# Mutating a helical minibinder against MraZ

The surface covered by the binder was formed by several helices of the transcriptional regulator MraZ, from the Microgenomates group, together with neighboring strands and loops. It combined leucine, isoleucine and phenylalanine side chains with polar and charged groups.

Target sequence: MFIGRYYHNLENKGRLAIPKSFRSQLKSGGVITRGLDGCLFLFPASSWKKLSAKLASLPLTNPAARNFTRLLVQQATPLELDSQGRTLIPDHLRSQANLTKKIVVAGALTRIEIWDQSRYHSHLEKLEQDSSQIETAISELNI

Starting binder, 68 residues in four helices: SLIELIVKAFEKNPEIAKKLLKAYRKMGGSIEEVLDEAAKQGASDEQIAAIFLGIVDVEAEEEEEEEQ

Here is the predicted structure of the unmutated complex.
């Protein structure tokens, strides 16, 4: 389980240090791929295996399974940590997430999110604004 | 409807959306209905992927709770 957020810098050649608290869950490898909302996802091997099994359990005609495969599975790259606990973020993924120097590495329970720092904080501001609208709608549903 | 709210919530705040989805599942709701509603609303491929990941996250949380 991944919890918390850490502030790191993107290093030369596109390497990024993974927080020590997250590394033990990545010892068996994992996957880095395109995320949602402009971030990247990093999955430990166990979480990726469960996700893949759930996708395989759906019919090939299922639109959600096809869309997920095209968006996330086809862009996936194996995660490999070097001796210093760093992973290479491929150039196409750095470009997709608009990564610059300052990076946020955030836990999302079953996965890790990798964000450009400015975009991360802009996303948090948007979530606060949108939560107000959702709270109103929840109130109207009496939940 | 609650299904419509869940779909809209995934567009704006996935954490709130997952809480709603968990409540919906406790009421006996079908996760396939949520995906179908997203398609009816014209959800993008990214929005549908967000809902699918939310379902996987909720199922993983429920499994962890049962093991304890």
């Amino acid at each position: 389980m991944f919890i918390g957020r850490y502030y790191h810098n993107l290093e030369n050649k596109g390497r990024l240090a993974i927080p020590k608290s997250f590394r033990s869950q990545l010892k068996s490898g994992g996957v880095i791929t395109r995320g949602l909302d402009g971030c990247l996802f990093l999955f430990p091997a166990s979480s990726w295996k469960k996700l893949s099994a759930k996708l395989a359990s759906l019919p090939l005609t299922n639109p959600a399974a096809r869309n997920f495969t095209r968006l996330l599975v086809q862009q996936a790259t194996p995660l490999e940590l070097d001796s210093q606990g760093r992973t290479l973020i491929p150039d196409h993924l750095r470009s997709q997430a608009n990564l610059t120097k300052k990076i946020v590495v955030a836990g999302a329970l079953t996965r890790i999110e990798i964000w450009d720092q400015s975009r991360y904080h802009s996303h948090l501001e948007k979530l606060e604004q949108d939560s107000s609208q959702i709270e109103t709608a929840i109130s109207e549903l009496n939940i | 409807s609650l299904i419509e709210l869940i779909v809209k919530a995934f567009e704006k705040n996935p954490e709130i959306a997952k809480k709603l989805l968990k409540a919906y599942r406790k009421m006996g709701g079908s996760i396939e209905e949520v995906l179908d509603e997203a398609a009816k609303q014209g959800a993008s491929d990214e929005q549908i992927a967000a809902i699918f990941l939310g379902i996987v996250d909720v199922e993983a949380e429920e499994e962890e709770e049962e093991e304890q």

At the start, the binder's fourth helix laid Phe52 and Leu53 against a hydrophobic patch that included target Leu36, Phe41, Leu51 and Phe68, while binder Asp57 paired with target Arg111. The first two binder helices met a second patch, running from target Leu127 to Leu141.

All structures and binding effects described here came from computation rather than measurement. Each design was made from the current lead, the best design up to that point, and compared with it.

1. A17G and E46D left predicted affinity about the same. In the fourth helix, the shorter Asp46 still touched target Leu36, but exchanged a hydrogen bond to the backbone of target Asp37 for a salt bridge with target Arg34, perhaps an even trade. Binder position 17 had no lasting contact in either form. The starting design remained the current lead.

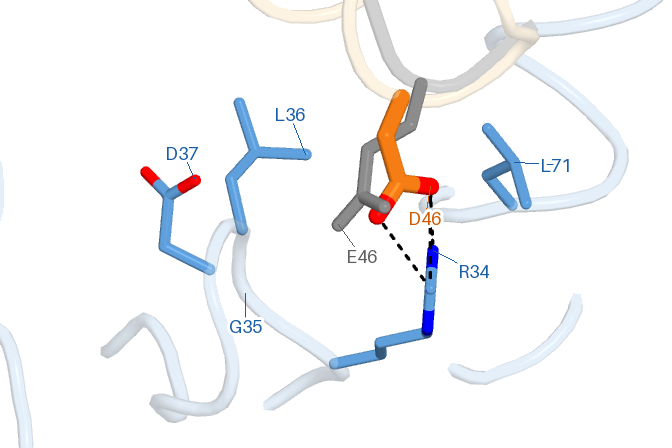
E46D beside target Arg34, Leu36 and Asp37, with the old side chain gray, the new one orange and target residues blue. These views use one predicted model apiece and draw its polar contacts as dashes; the text goes by what most predictions agree on, which may be fewer bonds.

2. With A9G, A49R and E61Y, the binder was predicted to bind more weakly, and the mutations were dropped. The design could not be placed reliably on the target. Binder Ala49 had lain just within reach of target Leu36, Phe68, Leu71 and Leu72, a nonpolar setting that probably suited a long, charged arginine poorly, although the other mutations may have contributed.

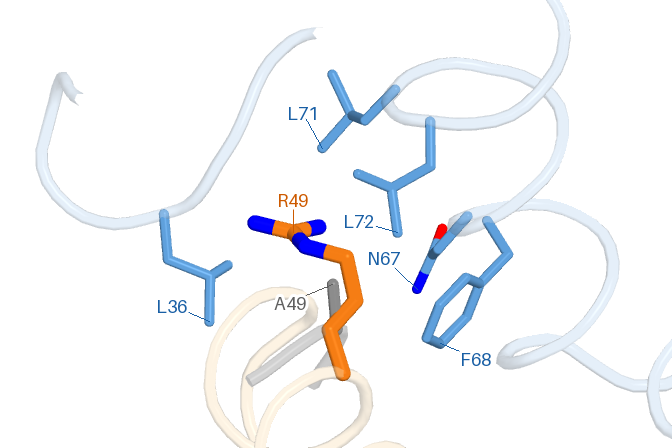
A49R with target Leu36, Phe68, Leu71 and Leu72.

3. E46R, I48Y and E61L gave a much higher predicted affinity. Binder Arg46 formed a salt bridge with target Asp37, putting a complementary charge where one acid had sat near another. Binder Ile48 had reached only target Ala64, whereas the broader tyrosine also covered target Asn62 and Ala65. At the far end of the same helix, Leu61 settled against target Met1 and Leu109. The gain could not be assigned to any one mutation, and all three entered the current lead.

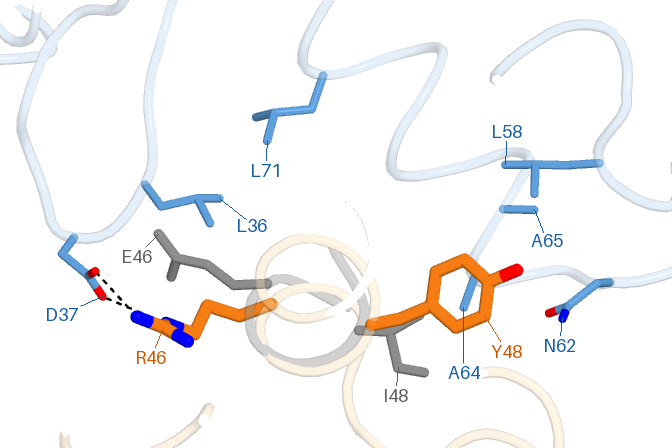
E46R and I48Y with target Asp37, Asn62, Ala64 and Ala65.

4. The pair L53G and V56T was computed to be strongly unfavorable, and no dependable complex emerged. Binder Leu53 had nestled among target Leu36, Phe41, Phe68 and Arg111, and binder Val56 against target Lys54 and Thr110. Removing one side chain and making the other more polar probably undermined this packing, and glycine may also have loosened the helix. Neither was kept.

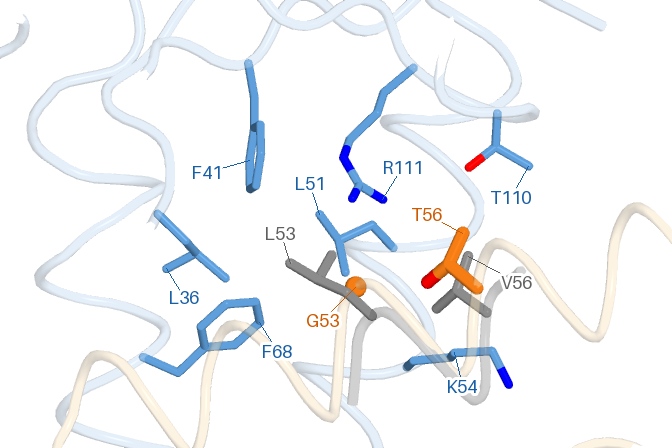
L53G and V56T with target Leu36, Phe41, Lys54, Phe68 and Thr110.

5. K8F and V56F made the modelled interaction stronger. In the first helix, Phe8 rested on target Gln133 and Ile134, where lysine had found no steady partner. Binder Phe56 kept valine's contacts with target Lys54 and Thr110 and added target Lys50 and Leu51. Either ring may have helped by burying more nonpolar surface, which includes the hydrocarbon stems of lysines. This design became the current lead.

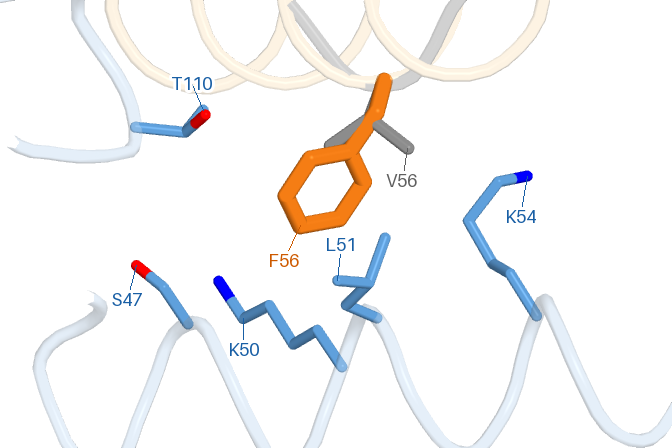
V56F with target Lys50, Leu51, Lys54 and Thr110.

6. The design carrying D45S and A49G was predicted to bind more tightly and took over as the current lead. Binder Ser45 lost aspartate's hydrogen bond to target Asn67 but lay against both that residue and target Phe68. Binder Gly49 only grazed target Leu36 and Phe68, on which alanine had rested. Smaller side chains may have let the binder sit differently, an idea consistent with a new hydrogen bond from binder Asn13 to the backbone of target Leu127.

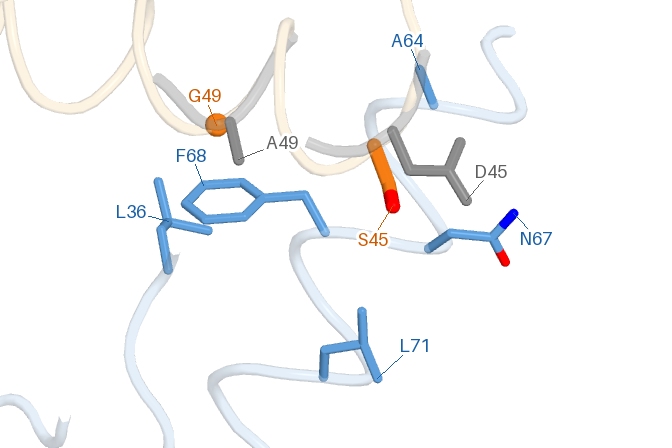
D45S and A49G with target Leu36, Asn67 and Phe68.

7. After K19R and S30D, predicted affinity was much lower, and the binding arrangement was uncertain. Neither Lys19 in the binder's second helix nor Ser30 in the following loop had held a steady target contact, so the interface offered no explanation. The current lead was retained.

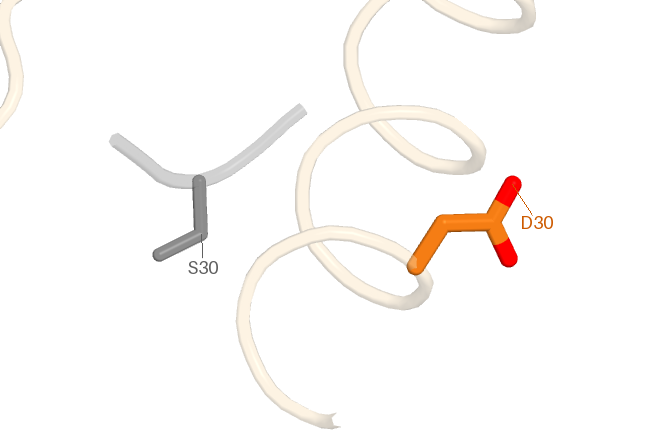
S30D, with the variant laid onto the earlier design's pose and no target residue near enough to draw.

8. Together, K18L, K19R, K22R and G29Y were computed to be favorable, and all four were carried forward. Binder Leu18 brushed target Leu109, as lysine had, and the other three made no persistent contact, leaving the gain unexplained. The presence of K19R here suggested that S30D had been the more likely problem in design 7.

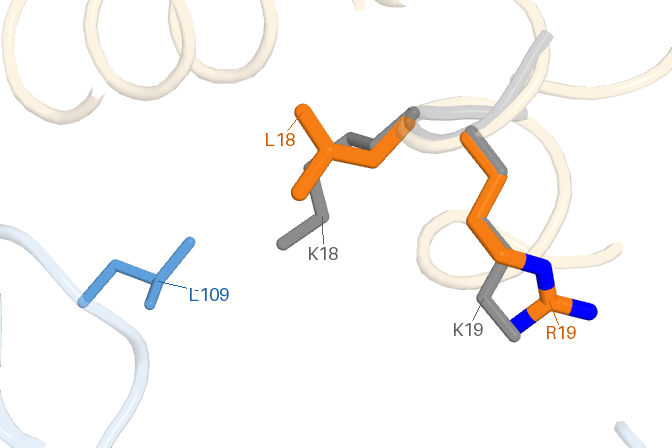
K18L and K19R with target Leu109.

9. A9F, A39H and L53E made the modelled interaction far weaker and were discarded. No trustworthy pose was obtained. Glutamate at binder position 53 would have brought a charge among target Leu36, Phe41 and Phe68, where shedding water is costly. Phenylalanine might also have crowded target Ile134, which binder Ala9 already touched, so the cause was not isolated.

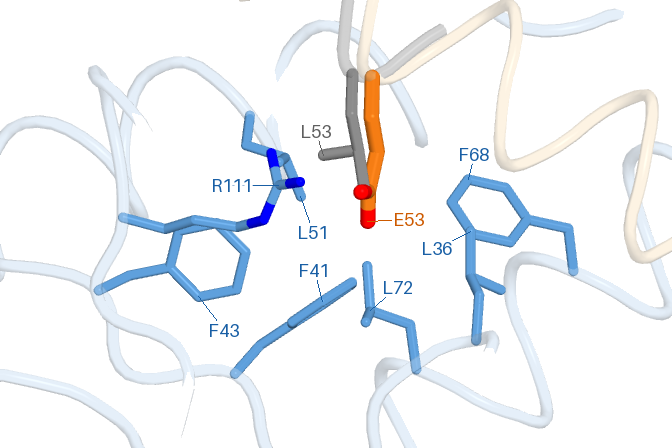
L53E with target Leu36, Phe41, Phe68 and Arg111.

10. N13T, Y48W and A50L lowered predicted affinity sharply. Binder Trp48 added a contact with target Phe68, and binder Leu50 pressed against target Leu36. However, Thr13, in the loop after the binder's first helix, lost asparagine's hydrogen bonds to target Ser131 and the Leu127 backbone, and that helix lost packing on target Ile134 and Leu141. Losses on the second patch may have outweighed the added contacts on the first. The design was set aside.

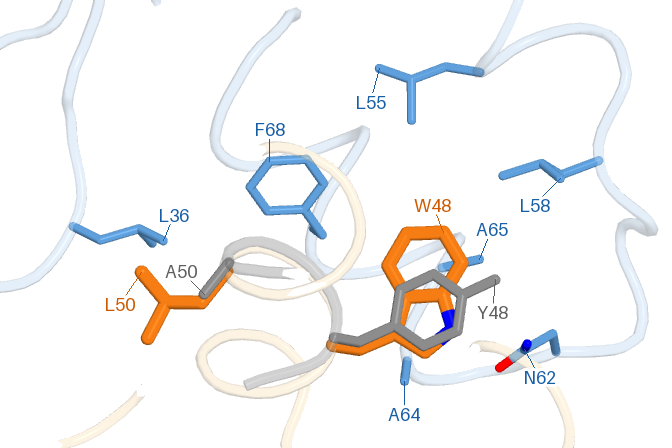
Y48W and A50L with target Leu36, Leu58, Ala64 and Phe68.

11. With A9V and L18I, the binder was predicted to bind much more weakly, so the current lead stood. Binder Val9 still met target Ile134, but binder Leu5 came away from target Ile138 and Leu141. The bulkier, branched valine may have displaced the first helix. Binder Ile18 also lost a marginal contact with target Leu109, and a new salt bridge from binder Arg19 to target Glu135 evidently did not compensate.

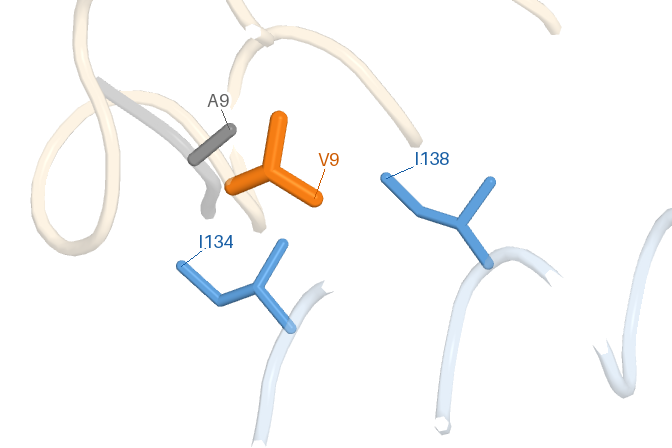
A9V with target Ile134 and Ile138.

12. The combination of L5K, F52M and E64G was computed to be unfavorable and was not adopted. Binder Lys5 gave up leucine's contacts with target Ile138 and Leu141. Binder Met52 retained target Lys54, Leu58 and Phe68, but no longer covered target Leu51 and Leu55 as the ring had. Binder Gly64 lost touch with target Met1. Each mutation removed packing, so any could have contributed.

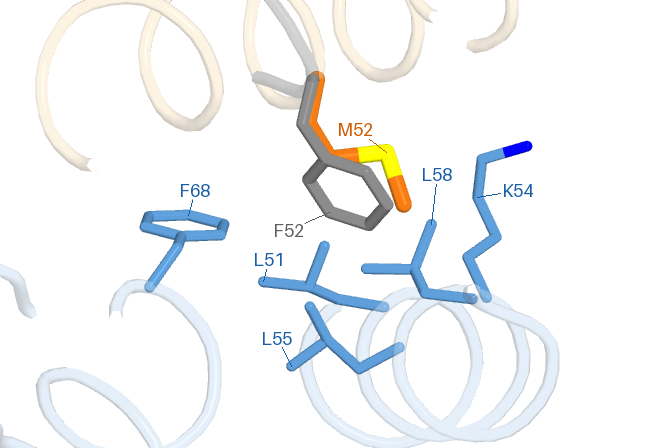
F52M with target Leu51, Lys54, Leu55, Leu58 and Phe68.

13. E15P and K40R weakened the modelled interaction, and neither was retained. These positions, in the binder's second and third helices, had no stable target contact before or after. Proline can disturb a helix, but the contacts did not account for the result.

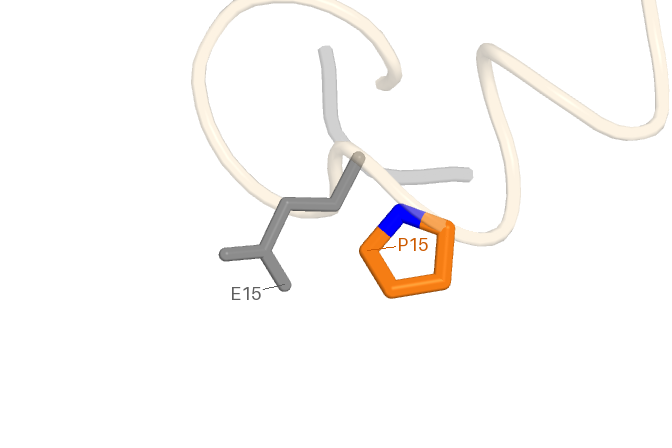
E15P, with the old binder laid onto the new pose and no target residue near enough to draw.

14. When E15P was paired with E32D, predicted affinity was essentially unchanged. Binder Pro15 now touched target Leu127, while the shorter Asp32 in the third helix lost a salt bridge to target Lys54. The effects may have cancelled, or both may have been small. Proline thus seemed tolerable near the start of the second helix, but the current lead was not replaced.

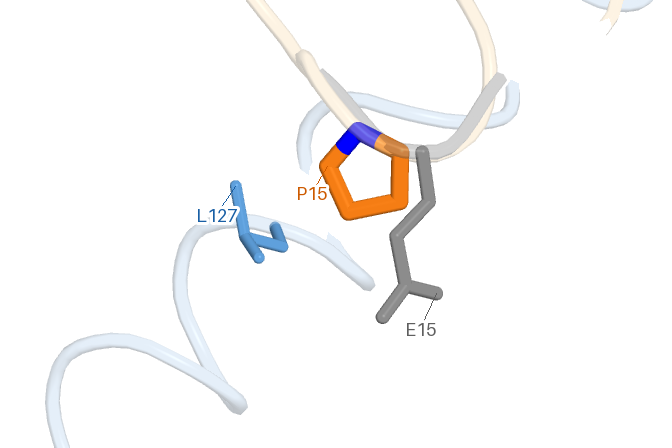
E15P with target Leu127.

15. E4D and D57T resulted in lower predicted affinity and were rejected. Binder Thr57 preserved a hydrogen bond to target Thr110 but, being neutral, could not keep the salt bridge to target Arg111. That arginine also lost contact with binder Leu53. Since binder position 4 had no steady target partner, the missing charge pair was the likelier cause.

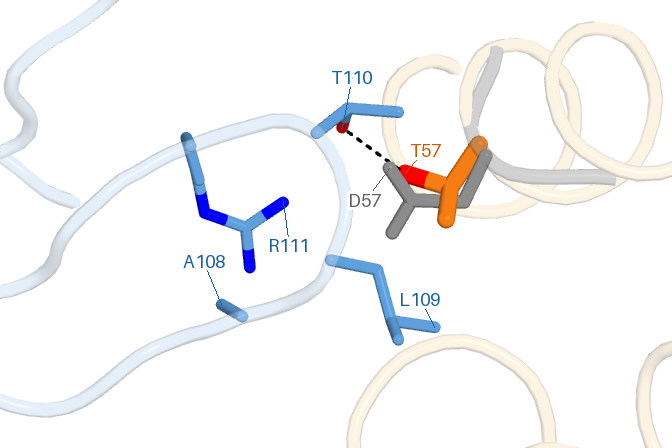
D57T with target Leu109, Thr110 and Arg111.

16. Y24F, Y29G, K40R and A50S were computed to be roughly neutral, leaving the current lead in place. Binder Ser50 skimmed target Leu36 just as alanine had, and the other three positions made no regular contact. Reversing G29Y without evident cost suggested that the tyrosine had not been essential to design 8.

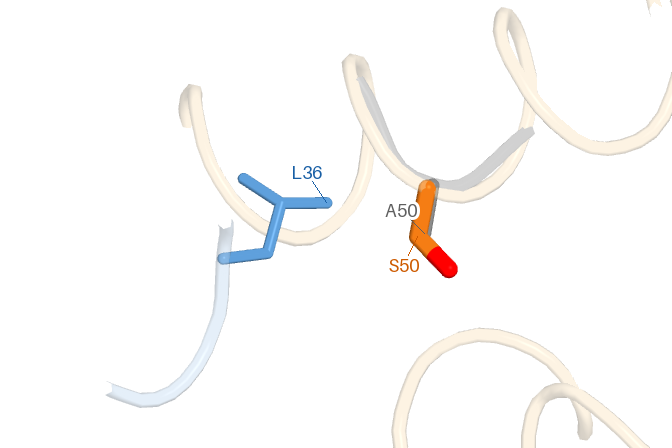
A50S with target Leu36.

17. With L5V, L35M and L53D, the modelled interaction became much weaker. Binder Asp53 made only glancing contact with the site that leucine had filled, and the shorter binder Val5 no longer reached target Ile138 and Leu141. Binder Met35 gained packing against target Leu58, apparently too little to offset the loss of hydrophobic contact on both patches. None of the mutations was kept.

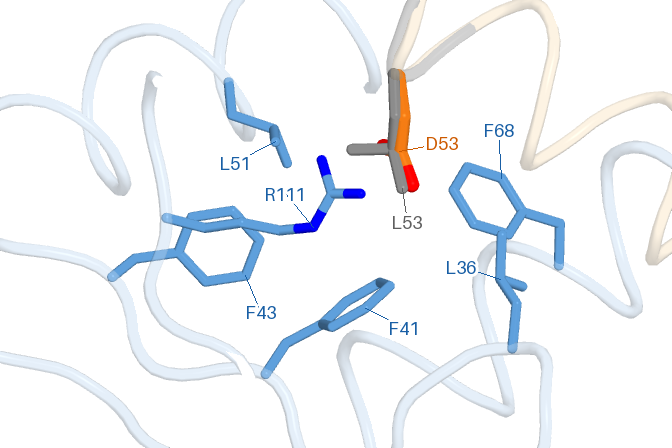
L53D with target Leu36, Phe41, Leu51, Phe68 and Arg111.

18. The design with A50S and L61E was predicted to bind about as tightly as the current lead and did not replace it. Binder Ser50 stayed at the fringe of target Leu36, and binder Glu61 lay against target Met1 as leucine had. Because this restored the starting glutamate, the gain in design 3 probably owed more to E46R, I48Y or both.

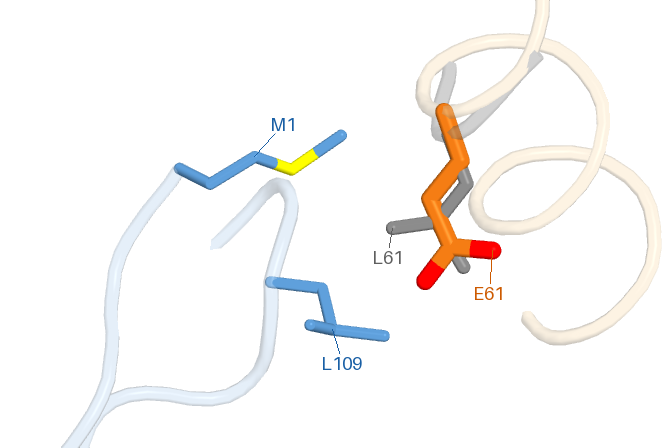
L61E with target Met1 and Leu109.

The best overall was design 8, which had a confidently modelled interface and a much higher predicted affinity than the starting binder. It carried K8F, K18L, K19R, K22R, G29Y, D45S, E46R, I48Y, A49G, V56F and E61L.

Final sequence: SLIELIVFAFEKNPEIALRLLRAYRKMGYSIEEVLDEAAKQGASSRQYGAIFLGIFDVEALEEEEEEQ

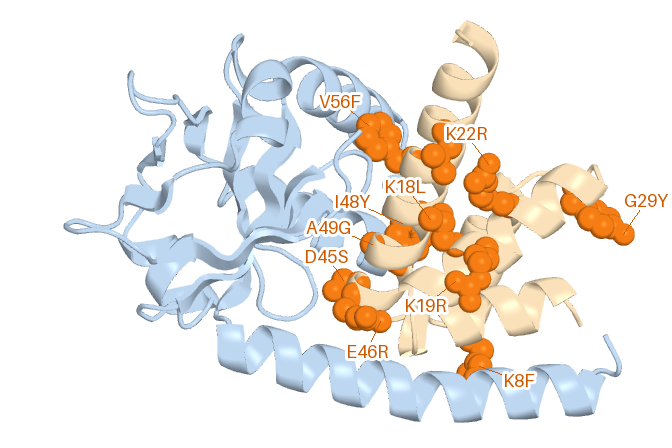
The final complex, with the target pale blue, the binder pale orange and side chains that differ from the start as orange spheres.

Against this target, the predictions favored a fourth helix with large hydrophobic side chains: Leu53 among target Leu36, Phe41 and Phe68, flanked by aromatic rings at binder positions 48, 52 and 56. They also favored small residues at positions 45 and 49, tested as a pair, and complementary charges around the patch, with binder Arg46 facing target Asp37 and binder Asp57 facing target Arg111. On the second patch, the preferred binder placed Leu5 against target Ile138 and Leu141, Phe8 and a compact Ala9 against target Ile134, and Asn13 within hydrogen-bonding reach of target Leu127 and Ser131.

The models argued most consistently against glycine or an acid at binder position 53. They also disfavored designs that replaced Leu5, Ala9, Asn13 or Phe52, put arginine at position 49, or removed the charge at position 57, while leucine or glutamate at position 61 appeared equally acceptable. Because every design combined mutations, these preferences for individual positions remained inferences.